# Tuning a minibinder against a bacterial helix-turn-helix protein

The starting design is an 86-residue minibinder that rests two helices and a loop against its target, a bacterial HTH cro/C1-type domain-containing protein. Every structure and outcome here comes from prediction, with nothing measured in a lab.

Target: MTREIPLDTPGEILAEEWLGPMGITQYALAKAIDVPARRINEIVQGKRAITADTAVRLGAFFGVDPQSWMNLQTHYDTEQAREKLGDRLIQIRRNGVANESIASLR

Starting binder: METLKEIAERFLESVKKNPNPKEAISDYYAVRYKTKELIKEGKISKDLFYLLFGGIFYPSSSDEEADNEWRNEMVKRSEKFIKEIQ

Structure prediction before any mutation:
Amino acid sequence: MTREIPLDTPGEILAEEWLGPMGITQYALAKAIDVPARRINEIVQGKRAITADTAVRLGAFFGVDPQSWMNLQTHYDTEQAREKLGDRLIQIRRNGVANESIASLR
Amino acid sequence: METLKEIAERFLESVKKNPNPKEAISDYYAVRYKTKELIKEGKISKDLFYLLFGGIFYPSSSDEEADNEWRNEMVKRSEKFIKEIQ
Repeated sequence: MTREIPLDTPGEILAEEWLGPMGITQYALAKAIDVPARRINEIVQGKRAITADTAVRLGAFFGVDPQSWMNLQTHYDTEQAREKLGDRLIQIRRNGVANESIASLR
Repeated sequence: METLKEIAERFLESVKKNPNPKEAISDYYAVRYKTKELIKEGKISKDLFYLLFGGIFYPSSSDEEADNEWRNEMVKRSEKFIKEIQ
């Protein structure tokens, strides 16, 4: 099963909501935050995740909380994993720890 | 079958109604998707995308003041967006 409305990657959001409207090129961003241009290009293409290091650099550059970039990336990764697993998650839950078992563990 | 106006109005109501911005996130992505689809088809301009989504902070779930600021800004942008797509 695939999601009816696909999630944009964090790189698409970076490019479309921040770089595009501000007229900032990927090269200019890379130089401004002191990373190789290939890192920014791969993030924008969806080939590379935003790491904590990149998130902190982006946060400083745009004046936003780095955690927002990490939340965006984490939401994307979790939803991609959920979509890939699909109905297997139902079976995993059925195999999983019963609420009774959790209550008896202290 | 759902129009951009209908999706945007649902998003606007979602933003107004929910103290936690995360509750509006599904509608946020729905507006993004439909807007991009119509831009690709040549039916609306990219300027409308920037009006709603340009340089907007992804919502925090841990700072009530920041979440309120995000909500207030998204209400303003959404109302203008809906007016422009009539």

On the binder's second helix, Tyr29 and Tyr33 cover the target's Ile5, Pro6, Leu7 and Ile13, while Tyr28, Arg32 and Lys36 meet its acidic patch of Asp8, Glu16 and Glu17. On the third helix, Phe49 and Phe53 lie against those glutamates, and Tyr50 against the target's Pro21. The following loop reaches the target helix bearing Ser68, Asn71 and Leu72.

Each step mutates the incumbent, the best binder so far, and is judged against it.

## Step 1

Problem: Is the tyrosine 50 to lysine variant better, worse or tied?

Solution: Worse, by prediction. Lysine still touches the target's Pro21, but the binder's loop rearranges: Tyr58 loses its hold on Ser68, Asn71 and Leu72, while Phe57 and Ser60 find new partners. That exchange may be a poor one. Tyr50 stays.

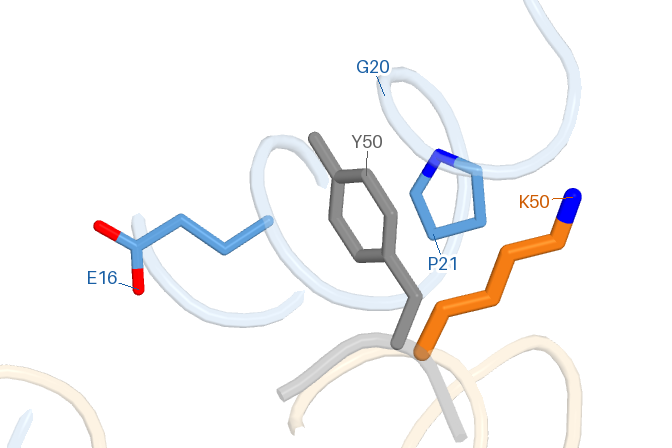
Tyrosine 50 (gray) to lysine (orange), with the target's Glu16, Gly20 and Pro21 in blue. Each close-up shows one of several predicted models, with close polar atoms joined by dashes; a bond that most other predictions lack is treated as absent in the text.

## Step 2

Problem: Does arginine 32 to alanine tend to improve or spoil binding?

Solution: It is predicted to spoil it. Arginine forms salt bridges with the target's Asp8, Glu16 and Glu17, whereas alanine makes no lasting contact. The binder's Tyr28 also loses its hydrogen bond to Glu17. The acidic patch appears to need a long, positive partner, and Arg32 stays.

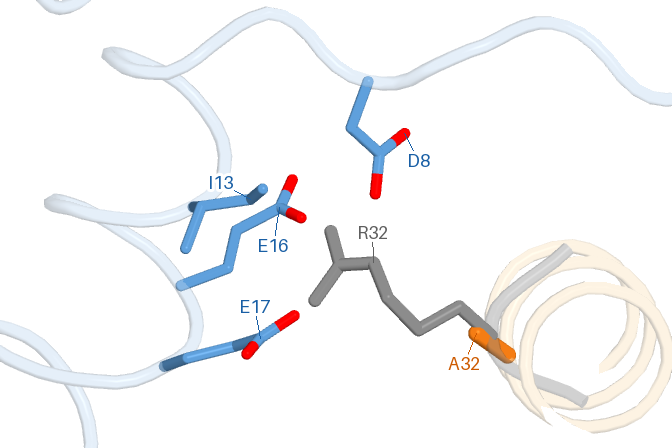
Arginine 32 to alanine, with the target's Asp8, Ile13, Glu16 and Glu17.

## Step 3

Problem: Where does tyrosine 50 to leucine land relative to the incumbent?

Solution: Below it, as modelled. Leucine keeps the contact with the target's Pro21, while the binder's Tyr58 slips off Asn71. Flat aromatic rings often stack well on proline, which a branched side chain may imitate poorly. The mutation is dropped.

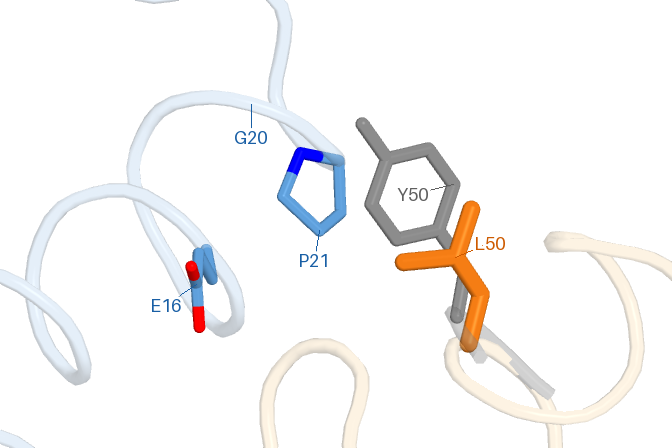
Tyrosine 50 to leucine, with the target's Glu16, Gly20 and Pro21.

## Step 4

Problem: What happens to binding with tyrosine 29 to isoleucine plus tyrosine 50 to asparagine?

Solution: Predicted binding falls sharply. The tyrosines cover the target's Leu7, Ile13 and Pro21; with both replaced, the binder cannot be placed reliably, so there are no new contacts to read. Lost nonpolar coverage is a plausible cause, but neither mutation can be blamed alone. Both are dropped.

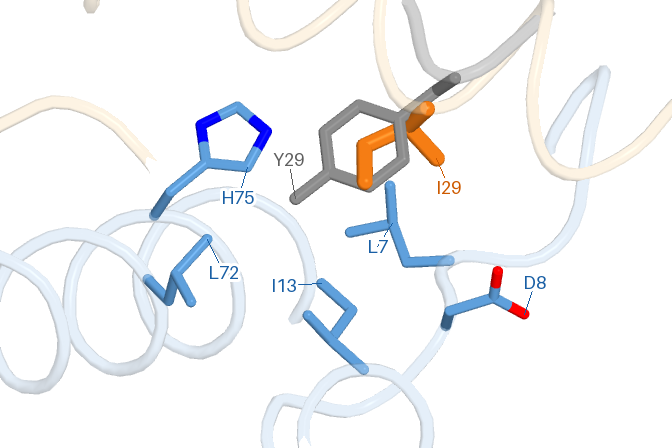
Tyrosine 29 to isoleucine, with the target's Leu7, Asp8, Ile13, Leu72 and His75.

## Step 5

Problem: Is isoleucine 56 to glycine a gain or a loss for binding?

Solution: Seemingly neither; the prediction is a wash. This loop position only grazes the target's Glu17 and Trp18 with either residue, so its side chain probably contributes little. A new hydrogen bond from the binder's Ser60 to Asp65 brings no clear benefit. The incumbent stands.

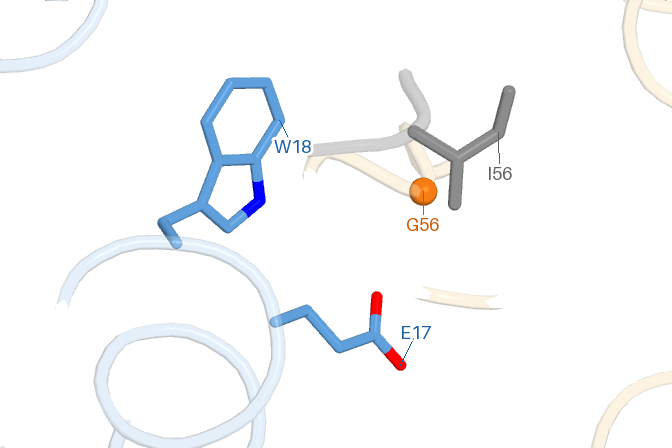
Isoleucine 56 to glycine, with the target's Glu17 and Trp18.

## Step 6

Problem: Is lysine 22 to methionine favourable or unfavourable for binding?

Solution: Favourable, as computed. Lysine, on the second helix, has no stable partner, but methionine packs against the target's His75. A flexible, uncharged side chain plausibly extends the interface here. The binder's Phe57 also gains contact with Trp18, although Tyr58 leaves Asn71. Met22 joins the incumbent.

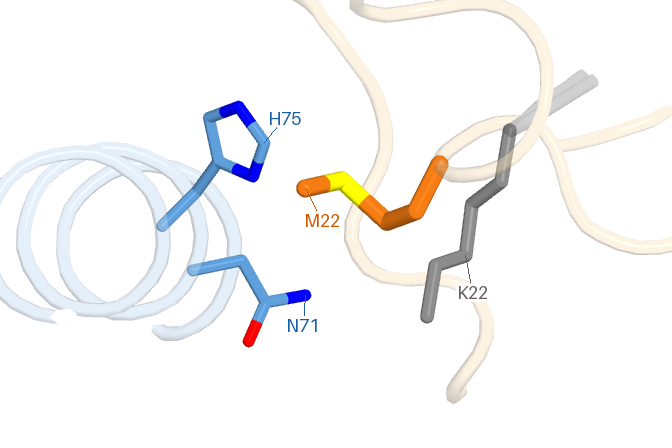
Lysine 22 to methionine, with the target's Asn71 and His75.

## Step 7

Problem: Does tyrosine 50 to methionine rate as better, worse or a tie?

Solution: Worse, in the prediction. Methionine still meets the target's Pro21, but the binder's Arg32 stops packing against Asp8. As with leucine, nonpolar character alone seems unable to replace the ring in this setting. Tyr50 stays.

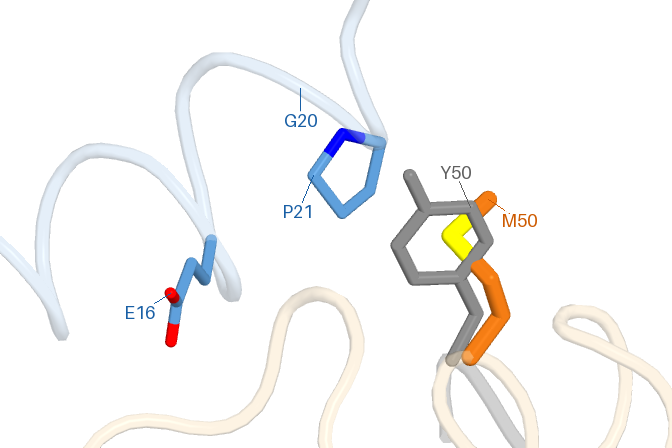
Tyrosine 50 to methionine, with the target's Glu16, Gly20 and Pro21.

## Step 8

Problem: Would phenylalanine 57 to glutamine improve binding or spoil it?

Solution: It is expected to improve it. Glutamine keeps this loop residue's packing against the target's Trp18, Val64, Ser68 and Trp69 and adds a hydrogen bond to Trp18, though the binder's Tyr58 leaves Leu72. The site may prefer a polar tip to a bulky ring. Gln57 is carried forward.

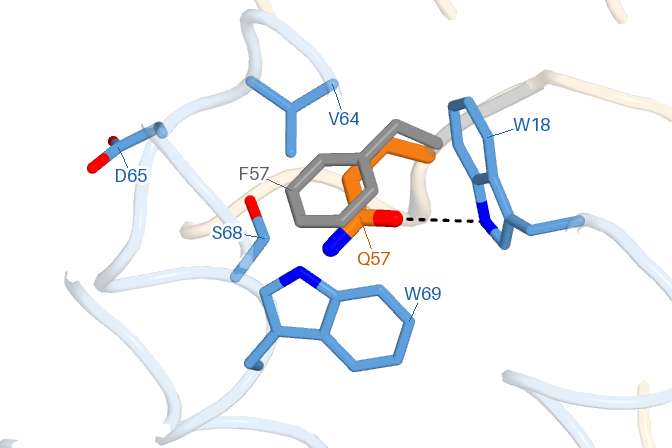
Phenylalanine 57 to glutamine, with the target's Trp18, Val64, Asp65, Ser68 and Trp69.

## Step 9

Problem: Where does tyrosine 29 to lysine plus tyrosine 50 to phenylalanine land against the incumbent?

Solution: Far below it, by prediction. Lys29 trades packing on the target's Leu7, Asp8 and His75 for a hydrogen bond to His75, and the binder's Ile25 and Tyr28 lose packing too. Phe50 keeps Pro21 and adds Gly20. Suspicion falls on position 29, but the pairing leaves that unproven. Both mutations are dropped.

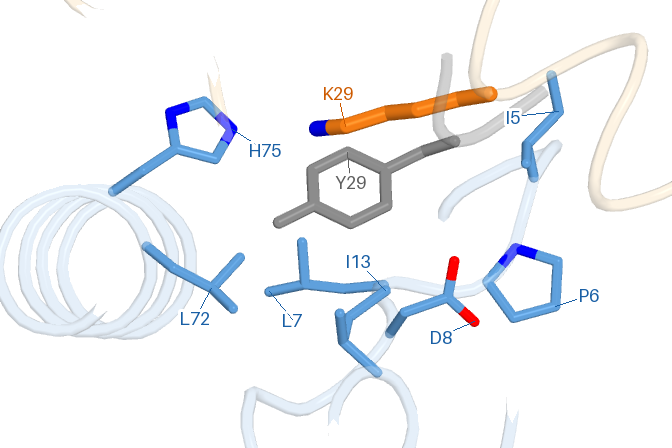
Tyrosine 29 to lysine, with target residues including Leu7, Asp8, Ile13 and His75.

## Step 10

Problem: What does lysine 36 to arginine do to binding?

Solution: It likely goes down, according to the model. Arginine preserves the salt bridges to the target's Asp8 and Glu16 but loses lysine's packing against Glu16. The charge is unchanged, so the broader tip may simply fit less well. Lys36 stays.

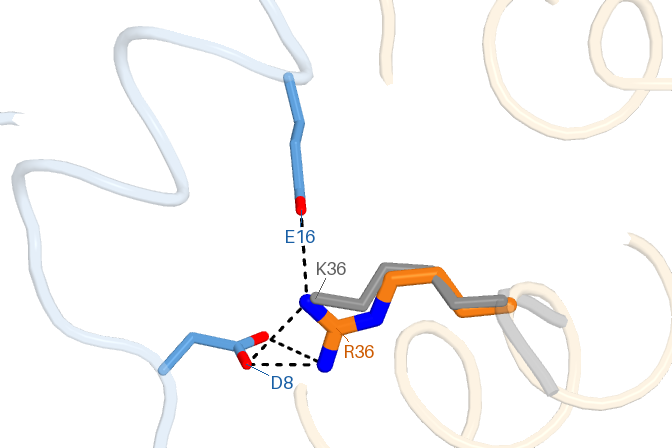
Lysine 36 to arginine, with the target's Asp8 and Glu16.

## Step 11

Problem: Would you call tyrosine 58 to phenylalanine a gain or a loss?

Solution: Seemingly a gain in predicted binding. The backbone hydrogen bond to the target's Ser68 survives, and nearby contacts shuffle: the binder's Met22 moves from His75 to Asn71, and Gln57 from Val64 to Leu72. Removing the hydroxyl may suit a partly nonpolar surface, though the contacts do not establish this. Phe58 is kept.

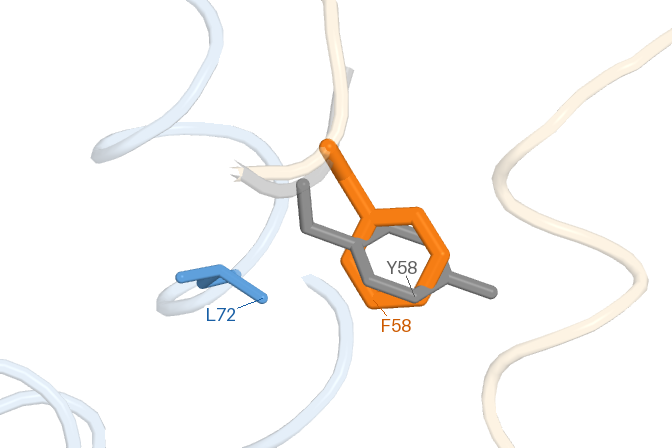
Tyrosine 58 to phenylalanine, with the target's Leu72.

## Step 12

Problem: State whether isoleucine 7 to threonine is favourable or unfavourable.

Solution: Neither; it looks neutral in the prediction. The position lies on the binder's first helix, where neither side chain engages the target. The incumbent is unchanged.

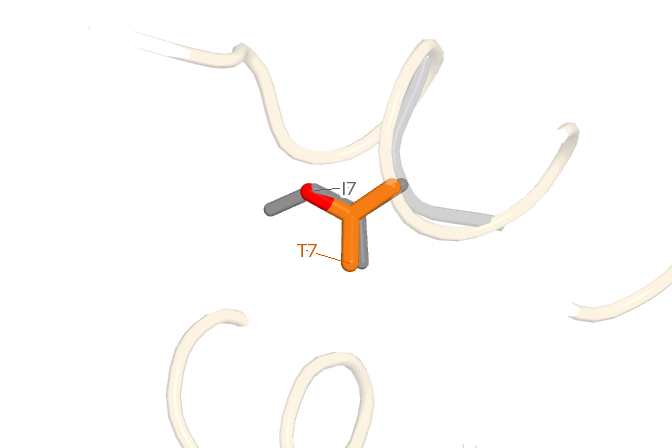
Isoleucine 7 to threonine, with no target residue near enough to draw.

## Step 13

Problem: Tag serine 62 to threonine as better, worse or a tie.

Solution: A predicted tie. Both small hydroxyl-bearing residues only brush the target's Asp65 from the loop, so the extra methyl group apparently has little to do. Ser62 stays.

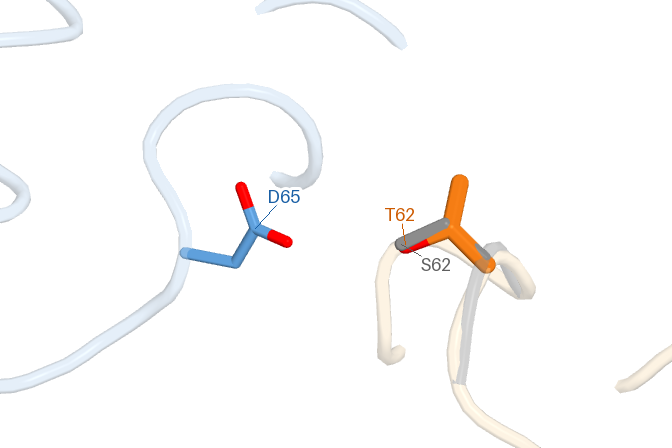
Serine 62 to threonine, with the target's Asp65.

## Step 14

Problem: Do aspartate 63 to asparagine and methionine 74 to arginine together improve or spoil binding?

Solution: They are predicted to improve it. Neither position, in the loop and fourth helix respectively, holds a target contact before or after. Elsewhere, the binder's Met22 returns to His75, Tyr50 gains Gly20, and Gln57 regains Val64 but loses its hydrogen bond to Trp18. Both mutations make the binder more positive, which may suit the acidic site, but neither earns individual credit. Both are kept.

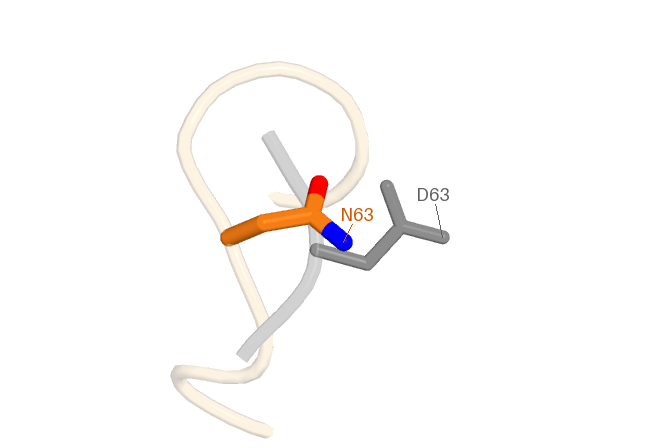
Aspartate 63 to asparagine, with no target residue near enough to draw.

## Step 15

Problem: Where does tyrosine 50 to lysine land relative to the present incumbent?

Solution: On par, as modelled. Lysine gives up the target's Gly20 but packs against Pro21 and hydrogen-bonds to its backbone. Unlike in step 1, the binder's loop keeps its contacts, which suggests that a mutation's cost depends on the surrounding design. Tyr50 remains.

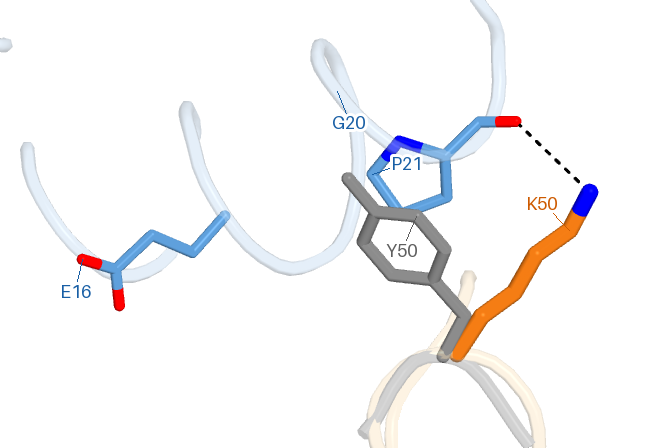
Tyrosine 50 to lysine, with the target's Glu16, Gly20 and Pro21.

## Step 16

Problem: What happens to binding in the isoleucine 25 to glutamate variant?

Solution: It is expected to go down. Isoleucine packs against the target's His75 from the second helix, whereas glutamate hardly reaches it. Trading nonpolar contact for a negative charge probably costs more than new contacts from the binder's Gln57 and Ser60 repay. Ile25 stays.

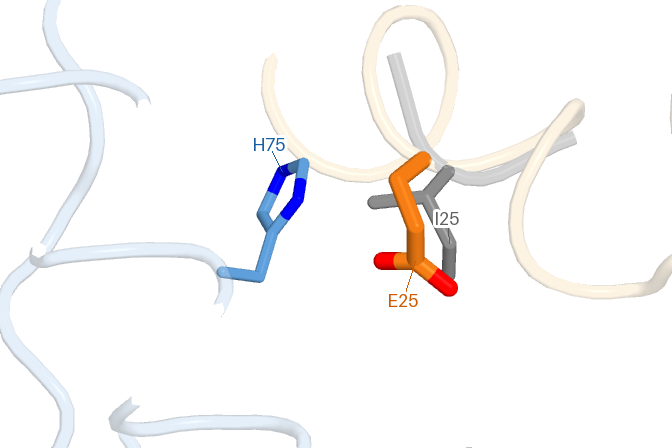
Isoleucine 25 to glutamate, with the target's His75.

## Step 17

Problem: Is glutamine 57 to aspartate a gain or a loss?

Solution: Seemingly a wash in the model. Aspartate keeps the target's Val64 and Ser68 and picks up Trp18, but lacks glutamine's hydrogen bond to the Asp65 backbone. The site appears to accept either polar residue without depending on that bond. Gln57 remains.

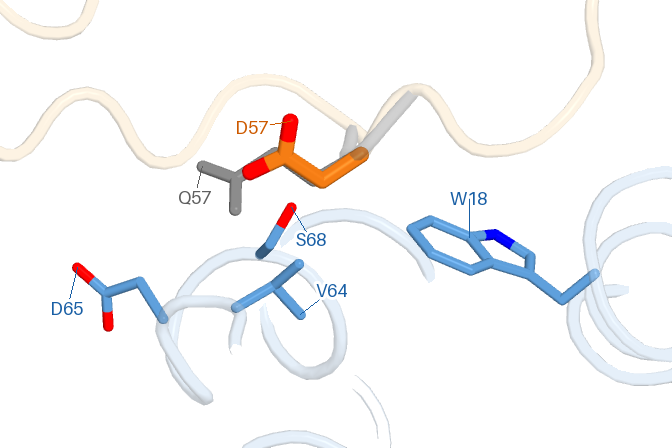
Glutamine 57 to aspartate, with the target's Trp18, Val64, Asp65 and Ser68.

## Step 18

Problem: Is phenylalanine 58 to histidine favourable or unfavourable?

Solution: Unfavourable, by prediction. Phenylalanine now packs against the target's Asn71, Leu72 and His75, with its backbone bonded to Ser68. Histidine retains only Leu72. Together with step 11, this suggests a preference for a fully nonpolar ring. Phe58 stays.

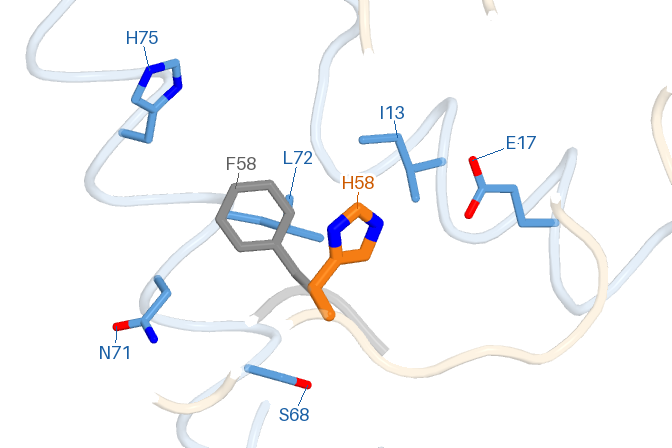
Phenylalanine 58 to histidine, with target residues including Ser68, Asn71, Leu72 and His75.

## Step 19

Problem: Is phenylalanine 53 to isoleucine better, worse or tied?

Solution: Much worse, as computed. Isoleucine still touches the target's Glu17, but on the same binder helix Phe49 loses Glu17 and Tyr50 loses Gly20. The ring may help seat that helix, although these shifts hardly explain so large a drop. Phe53 stays.

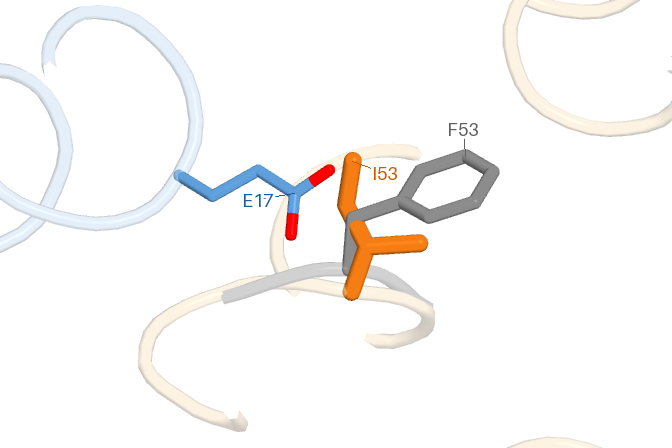
Phenylalanine 53 to isoleucine, with the target's Glu17.

## What this target wants

The best design is the incumbent from step 14, carrying Met22, Gln57, Phe58, Asn63 and Arg74. It is predicted to bind far better than the start, with a confidently modelled interface.

Final binder: METLKEIAERFLESVKKNPNPMEAISDYYAVRYKTKELIKEGKISKDLFYLLFGGIQFPSSSNEEADNEWRNERVKRSEKFIKEIQ

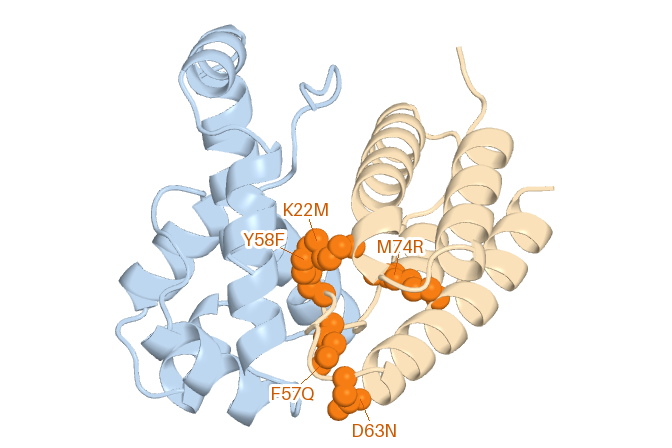
The final complex, with the target pale blue, the binder pale orange and side chains that differ from the start as orange spheres.

The predictions favour positive side chains facing the target's Asp8, Glu16 and Glu17: arginine at binder position 32 and lysine at 36. Aromatic residues surround them. Phe53 is especially sensitive, and Tyr29 probably matters, though it changes only alongside position 50. There, tyrosine is the safest choice against the target's Pro21, with lysine matching it only in the later design. The binder's Tyr28, Tyr33 and Phe49 also make contact but are untested.

Near the target's His75, the predictions favour nonpolar packing from Met22, Ile25 and Phe58. The binder's loop does well with a polar residue at 57 and is fastened by backbone hydrogen bonds from Gly55, Phe58, Pro59 and Ser60. Added positive charge away from the interface may help, while the mutations tried at 7, 56 and 62 make little difference.

The predictions argue against removing the charge at 32, enlarging Lys36, placing an acid at 25, making the ring at 58 polar, or giving up the ring at 53.